# Tuning a minibinder against an archaeal ModE family regulator

The binder covered an exposed β-strand edge and the largely hydrophobic face of a neighbouring helix on its target, a ModE family transcriptional regulator from a Thermoprotei archaeon.

Target sequence, possibly one domain of the protein: MHVNLIVKYKVWFESEKGDFVLGPGGIELLKAIHETGSIRKACEKCGWSYKRALNYLNSLEETLGTKITVRKRGGRRGGGTVLTDEALRLVNVYSEVCRKIEEGIHEVKFKNIRGSGSHHSGESEPHRFTHL

Starting minibinder, 84 residues: MKLIIKFRTTFYNEKGEIVATVGLQQILYKDGSVSPPRPQSIVIYDEKNFDDIKRRINEFTAKVPGDSLIELDDEPPKEEEDND

In silico complex, binder last:
Amino acid sequence: MHVNLIVKYKVWFESEKGDFVLGPGGIELLKAIHETGSIRKACEKCGWSYKRALNYLNSLEETLGTKITVRKRGGRRGGGTVLTDEALRLVNVYSEVCRKIEEGIHEVKFKNIRGSGSHHSGESEPHRFTHL
Amino acid sequence: MKLIIKFRTTFYNEKGEIVATVGLQQILYKDGSVSPPRPQSIVIYDEKNFDDIKRRINEFTAKVPGDSLIELDDEPPKEEEDND
Repeated sequence: MHVNLIVKYKVWFESEKGDFVLGPGGIELLKAIHETGSIRKACEKCGWSYKRALNYLNSLEETLGTKITVRKRGGRRGGGTVLTDEALRLVNVYSEVCRKIEEGIHEVKFKNIRGSGSHHSGESEPHRFTHL
Repeated sequence: MKLIIKFRTTFYNEKGEIVATVGLQQILYKDGSVSPPRPQSIVIYDEKNFDDIKRRINEFTAKVPGDSLIELDDEPPKEEEDND
């Protein structure tokens, strides 16, 4: 009998001080803005209120010290919204990290654990290797 | 601004019990470059299968960082000579 591992993961950005900056929900919003060219349409796709998205983007820009979105010049009524190169870099780096994690998870998930046919009582202590 | 990319992976057995957690990080530098991934924490909860779980965790972390990055875990390679 073979036992597979079930794996869950999280990826996020922090400041050097360890403060949260950007996580999966914000990345999803940025991706939706990139795909739709519209913060309002991105909110509809992601289930965000428009006010929450504006506050989030403003806070993100303040924390990073750089623009994340800019208005697309020219155009149509209401213009478009475009991600800056910095924002695209964050999205791309995030996606690359997730891809590598998923590759590693795939390999571990399909390997057998020889002890699966025996007992693994909860007497083990959750502690072996920790460091920052 | 320099950012830290954190990623944490939780491993469960088929009974839904947590058997390990692995924390890794990378540095995203201001110029856009990204450091190799490095382990930050590894916790193994399954003492009876500790060696097998540790081996699988090592395979996972090697897959994520790549082969050539193992030498960066402690400090950058340097001439550990003592000309000082």

All structures here were modelled, and every verdict on binding was a prediction drawn from them rather than a measurement.

The binder's first strand paired with the target strand through backbone hydrogen bonds from binder I4, K6, R8, T10 and Y12. Between these, binder L3, I5, F7, T9 and F11 faced hydrophobic target side chains, while binder R56, E59, F60 and K63 lay along the target helix. Each mutant was built from, and compared with, the best design so far, called the incumbent.

## 1. L28I, S41L and K54D

Binder L28, on the second strand, grazed target F13, L90 and V93. Binder S41 on the third strand and K54 in the helix had no lasting target contact.

Predicted binding was reduced. I28 settled against target F13 and V93, but the binder shifted and its T9 left target I105. Any of the swaps could have been responsible.

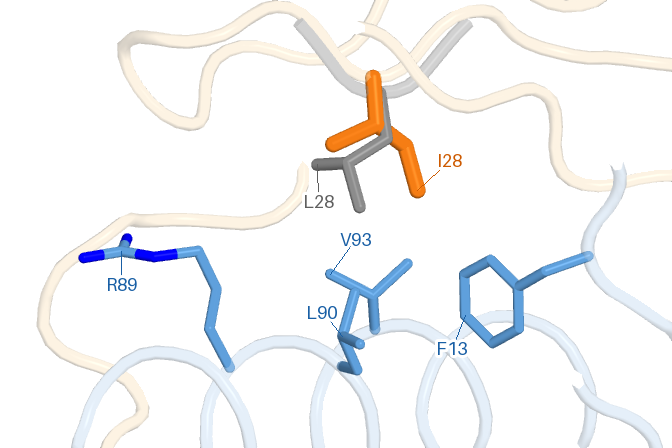
L28I near target F13, L90 and V93, with the old side chain gray, the new one orange and target residues blue. These views use one predicted model apiece and draw its polar contacts as dashes; the discussion ignores those that don't recur across predictions.

## 2. F7K, G32A and F60L

Binder F7 rested on target V11, V97 and I101, loop residue G32 brushed target R89, and F60 covered target I101, G104, I105 and V108.

The mutant left predicted binding unchanged. In a shifted pose, K7 kept only target V97, L60 kept target I105 and V108, and A32 met target R89. Neither aromatic ring seemed essential, although gains may have masked losses.

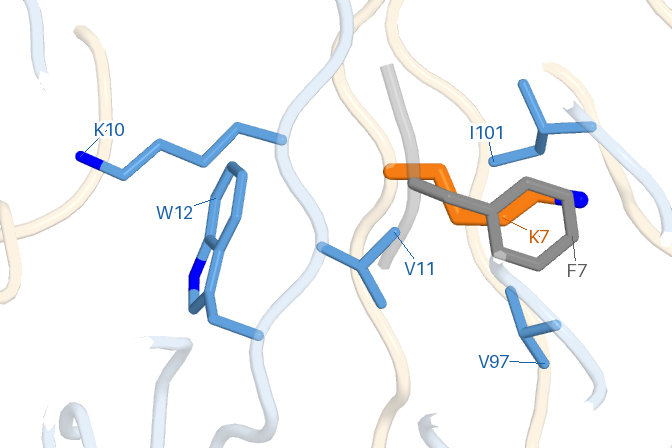
F7K beside target V11, V97 and I101.

## 3. E17R, E47P and E59D

Binder E17 and E47 sat in loops without steady partners, whereas E59 formed a salt bridge with target K111.

Predicted binding held level. The shorter D59 preserved the bridge but no longer lay against the lysine, suggesting that this packing mattered little.

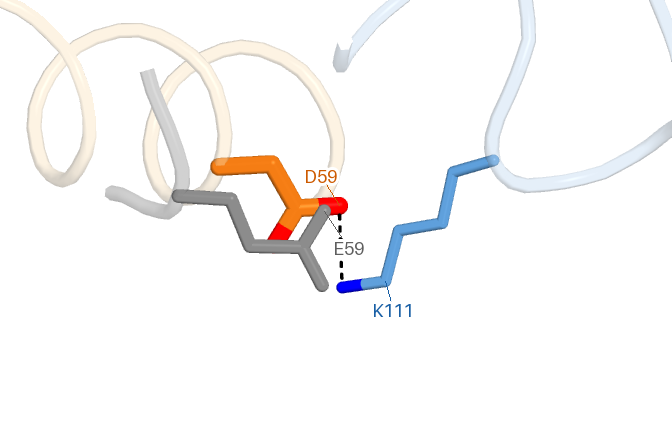
E59D with target K111.

## 4. I42R

On the binder's third strand, I42 only skimmed target R128.

This swap made no appreciable difference to predicted binding. R42 found no steady partner, probably because the position lay at the margin of the interface.

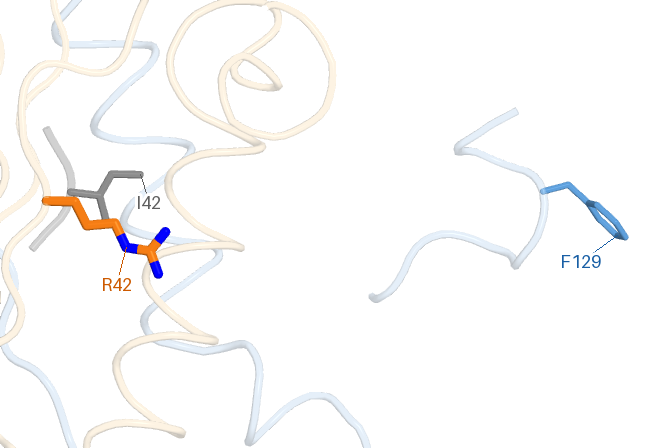
I42R near target F129.

## 5. K2I, L3T and I44S

Binder K2, in the N-terminal loop, formed a salt bridge with target E16. L3 nestled among target F13, V21 and L64, and third-strand I44 brushed target H127 and R128.

Together the swaps reduced predicted binding. I2 still touched target E16 without the bridge, S44 had no steady contact, and T3 hardly reached the hydrophobic patch. Trading leucine for a small polar residue there was a plausible cause, though it was not tested alone.

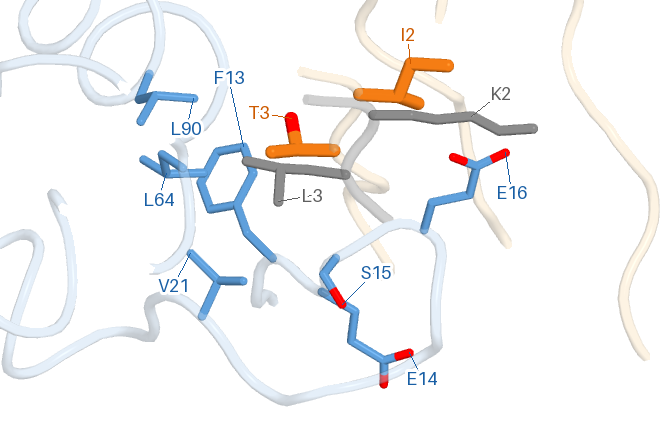
L3T and K2I with target F13, E16, V21 and L64.

## 6. L28F, N49S and K54R

Binder L28 lay just within reach of target F13, L90 and V93, while loop residue N49 and helical K54 lacked stable contacts.

The result was reduced predicted binding. F28 pressed on all of those residues and target R89, and S49 grazed target V3. However, binder L3 lost target V21 and binder F7 lost target V11, so the ring may have crowded the first strand. Both mutants at position 28 also replaced binder K54, leaving the cause uncertain.

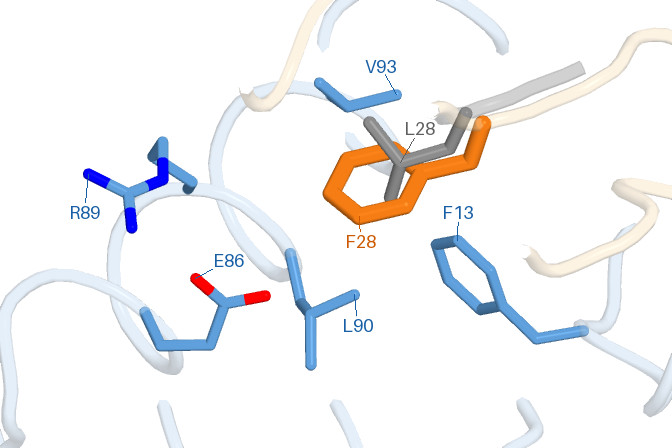
L28F among target F13, R89, L90 and V93.

## 7. I42G

This swap removed the side chain of binder I42, which had lightly touched target R128.

Predicted binding was unchanged. G42 made a backbone hydrogen bond with target F129, perhaps offset by binder T9 and R56 losing contact with the target helix.

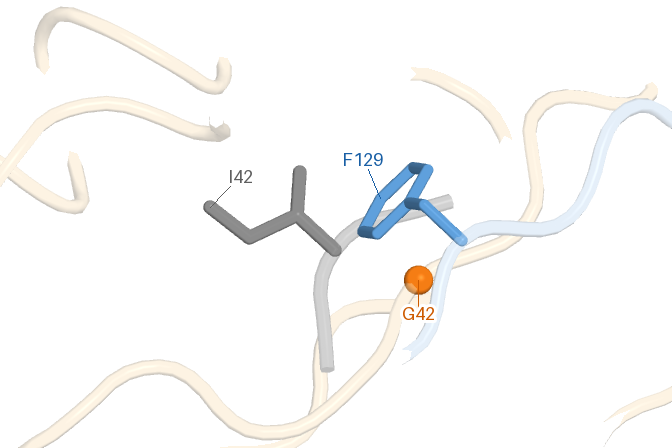
I42G beside target F129.

## 8. K2D

The charge was reversed at binder K2, the salt-bridge partner of target E16.

Predicted binding improved, and the K2D mutant became the incumbent. D2 stayed against target E16, placing like charges close together, while binder L3 lost target V21 and binder F60 lost target V108. These contacts did not explain the gain.

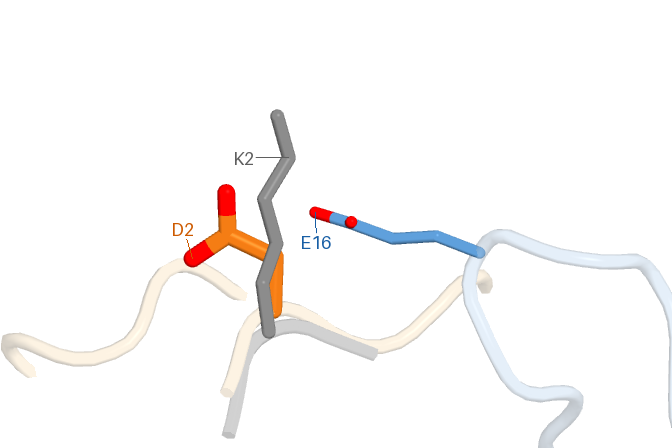
K2D next to target E16.

## 9. D2N, R56Q and E59A

Binder D2 adjoined target E16, and E59 leaned on target K111. Binder R56 touched target L5 and N112 and hydrogen-bonded to the backbone of target V3.

No real change in predicted binding followed. N2 hydrogen-bonded to target E16, Q56 kept the backbone bond and added one to target N112, and A59 gave up target K111. A negative charge at binder position 2 therefore seemed unnecessary, unless the swaps compensated for one another.

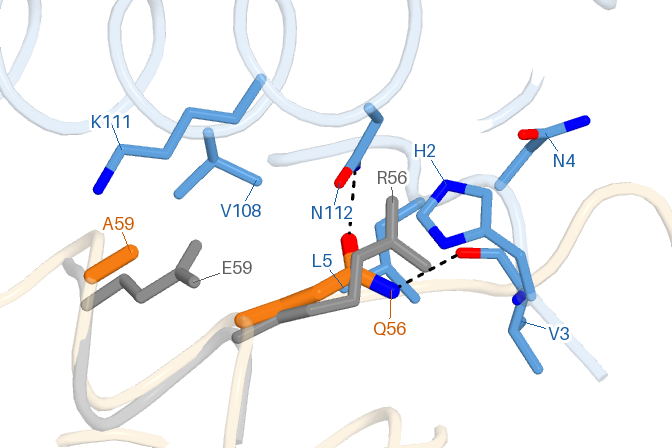
R56Q and E59A with target V3, L5, K111 and N112.

## 10. L3M

In the incumbent, binder L3 sat against target F13 and L64.

Methionine reduced predicted binding. It also reached target V21 and L90, but the pose moved and binder I4 lost its packing against target E14. Taken with the L3T mutant, this suggested that the patch preferred leucine's size and shape.

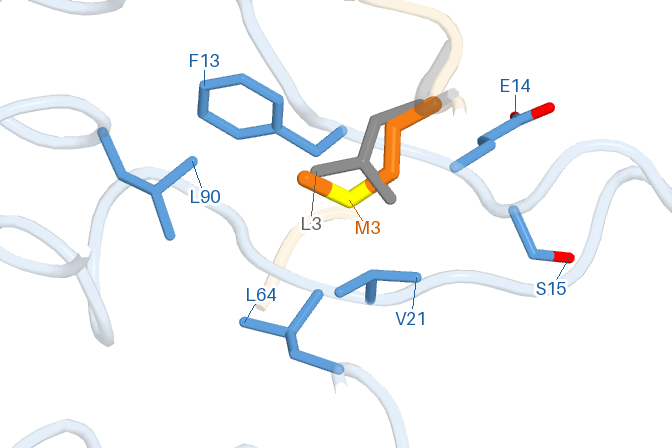
L3M among target F13, V21, L64 and L90.

## 11. F7I

Binder F7 occupied the junction between V11 on the target strand and V97 and I101 on the target helix.

With isoleucine, predicted binding improved, and F7I joined K2D in the incumbent. I7 kept the same partners, although binder K6 lost its salt bridge with target E14. A smaller, β-branched side chain may have fitted more easily while favoring the strand conformation.

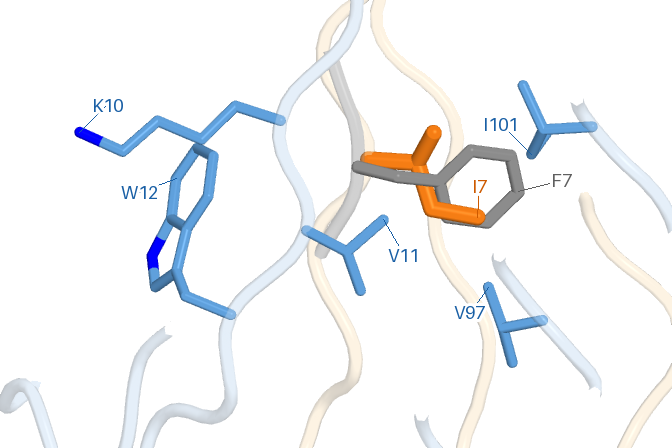
F7I beside target V11, V97 and I101.

## 12. D84E

The binder's C-terminal D84 had no persistent contact with the target.

Predicted binding stayed where it was. The backbone of E84 hydrogen-bonded to target Y56, but a bond from a presumably mobile tail may have been worth little.

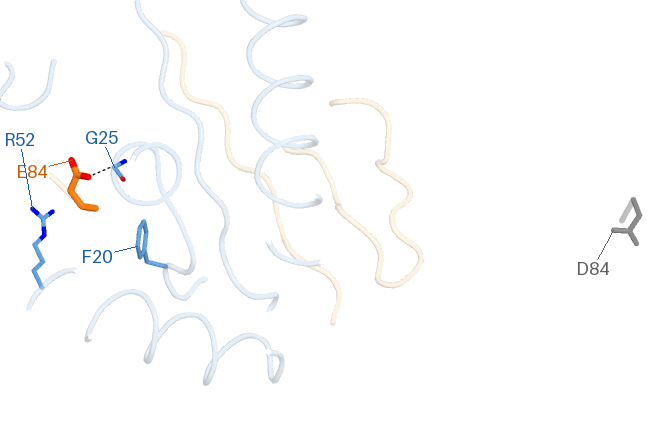
D84E with target F20, G25 and R52, the old binder laid onto the new pose.

## 13. T9V, P65A and D84E

Binder T9 lay against target Y9. Neither P65 in the binder's helix nor D84 in its tail had a steady partner.

The combination improved predicted binding, and all three swaps entered the incumbent. V9 retained target Y9, A65 and E84 made no steady contacts, and binder K63 gained target E103. Valine replaced a hydroxyl with a methyl in hydrophobic surroundings, and removing proline may have relaxed the helix. Either could have helped, whereas D84E alone had been neutral.

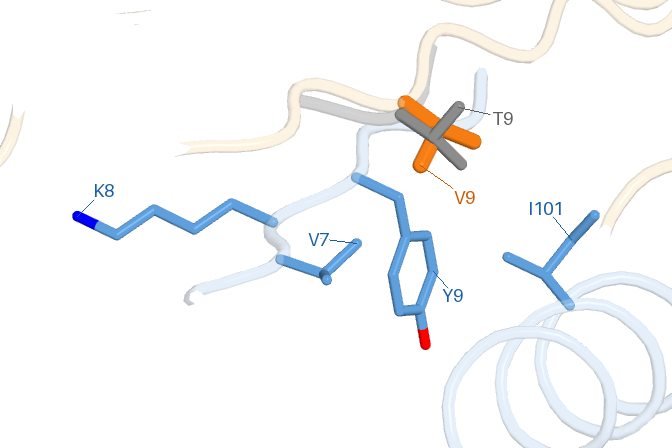
T9V near target V7, Y9 and I101, the old binder laid onto the new pose.

## 14. R56L, S68V and L69V

Binder R56 now hydrogen-bonded to the backbones of target V3 and V108 and lay against target L5 and V108. Binder loop residues S68 and L69 had no stable contacts.

Predicted binding was essentially unchanged. L56 kept the packing without the hydrogen bonds, while V69 and V68 grazed target L132. Nonpolar contact may have been enough at position 56.

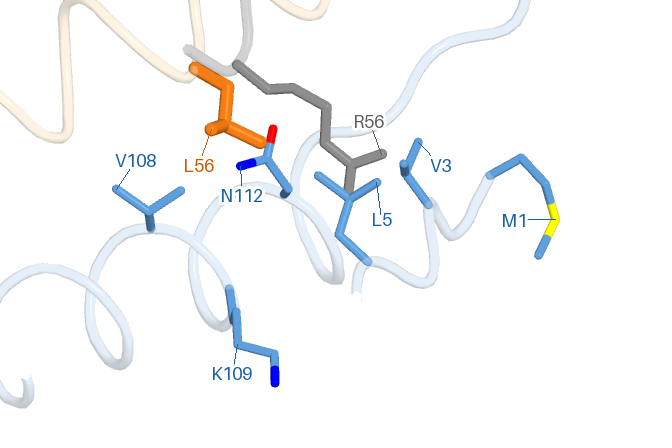
R56L among target V3, L5 and V108.

## 15. Y12R, I42V and L69D

Binder Y12 paired with the backbone of target I6 and rested on target I6 and K8. Binder I42 and L69 had no regular partners.

The mutant matched the incumbent in predicted binding. R12 lost the packing but kept the backbone bond, probably the more important interaction. V42 and D69 remained unengaged.

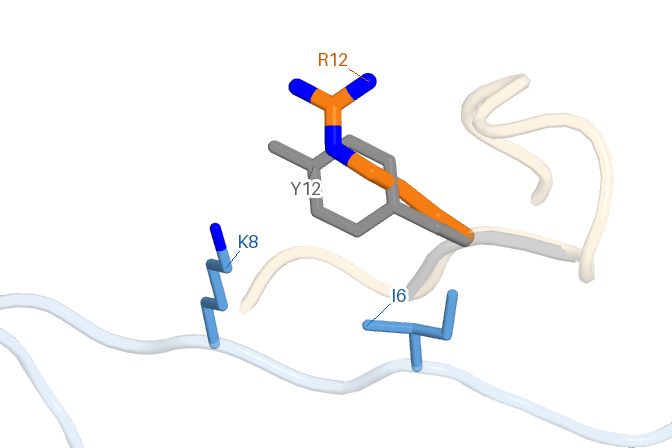
Y12R with target I6 and K8.

## 16. K63R

From the binder's helix, K63 stretched across target E103, G104 and E107.

Arginine left predicted binding much the same. R63 formed a salt bridge with target E103 and kept the other contacts. Exposed ion pairs compete with water, which may have limited the benefit.

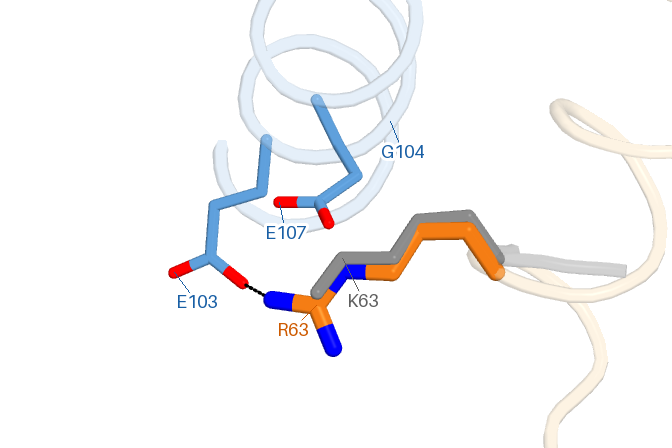
K63R alongside target E103, G104 and E107.

## 17. F11I

On the binder's pairing strand, F11 touched target V7.

The swap was neutral for predicted binding. I11 contacted target L5 as well as V7, but binder V9 lost target Y9, possibly an even trade.

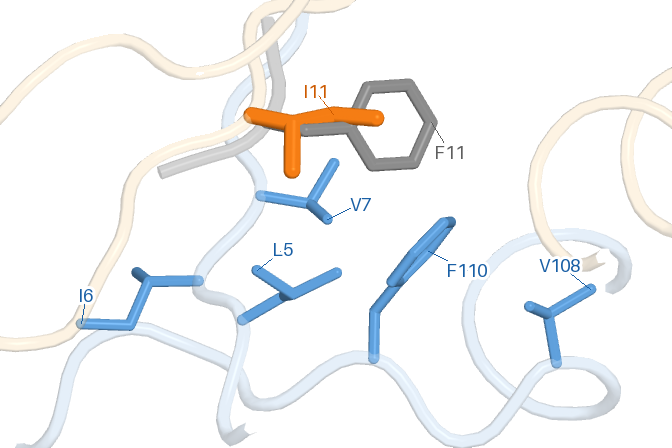
F11I near target L5 and V7.

## 18. I7Q, K30S and N58K

Binder I7 sat among target V11, V97 and I101. Loop residue K30 skimmed target R89, and helical N58 had no steady contact.

Predicted binding came out unchanged. Q7 reached the same partners as isoleucine, S30 and K58 held no contacts, and binder V64 moved from target I101 to K100. As with the F7K mutant, position 7 appeared to tolerate a polar tip, so shedding the ring may have mattered more than gaining a β-branch.

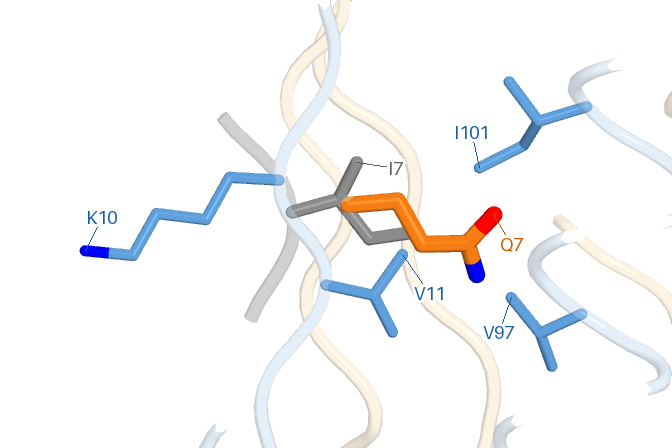
I7Q beside target V11, V97 and I101.

## What this target wanted from a binder

The best design was mutant 13, carrying K2D, F7I, T9V, P65A and D84E. Its predicted binding was greatly improved over the start, and its interface was modelled with confidence.

Final sequence: MDLIIKIRVTFYNEKGEIVATVGLQQILYKDGSVSPPRPQSIVIYDEKNFDDIKRRINEFTAKVAGDSLIELDDEPPKEEEDNE

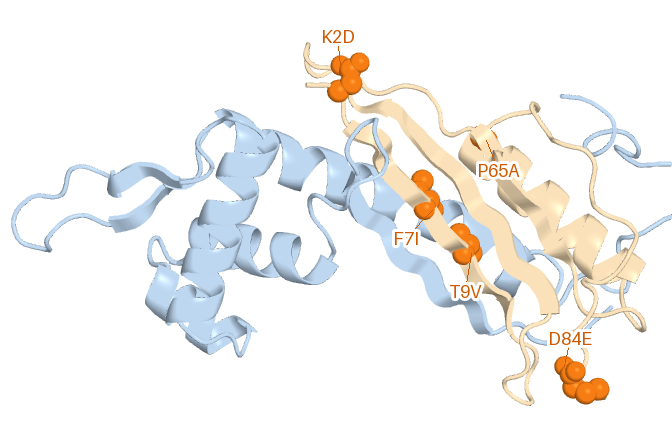
The whole final complex, with the target pale blue, the binder pale orange and side chains that differ from the start as orange spheres.

The predictions favored a binder strand whose positions 4, 6, 8, 10 and 12 paired with the target backbone, with hydrophobic side chains in between. Leucine did best at binder position 3, and I5, I7 and V9 continued the row, with phenylalanine or isoleucine at 11. A short polar residue, aspartate or possibly asparagine, was preferred to lysine at position 2.

The binder's helix supplied the other main contact, with F60 against target I101, G104, I105 and V108. It appeared permissive, accepting arginine at 63 and, alongside other swaps, leucine at 60 and glutamine or leucine at 56.

The predictions argued against replacing binder L3 and, less certainly, against altering binder L28 or K54. They gave little reward for an added surface salt bridge or for hydrogen bonds at the margins.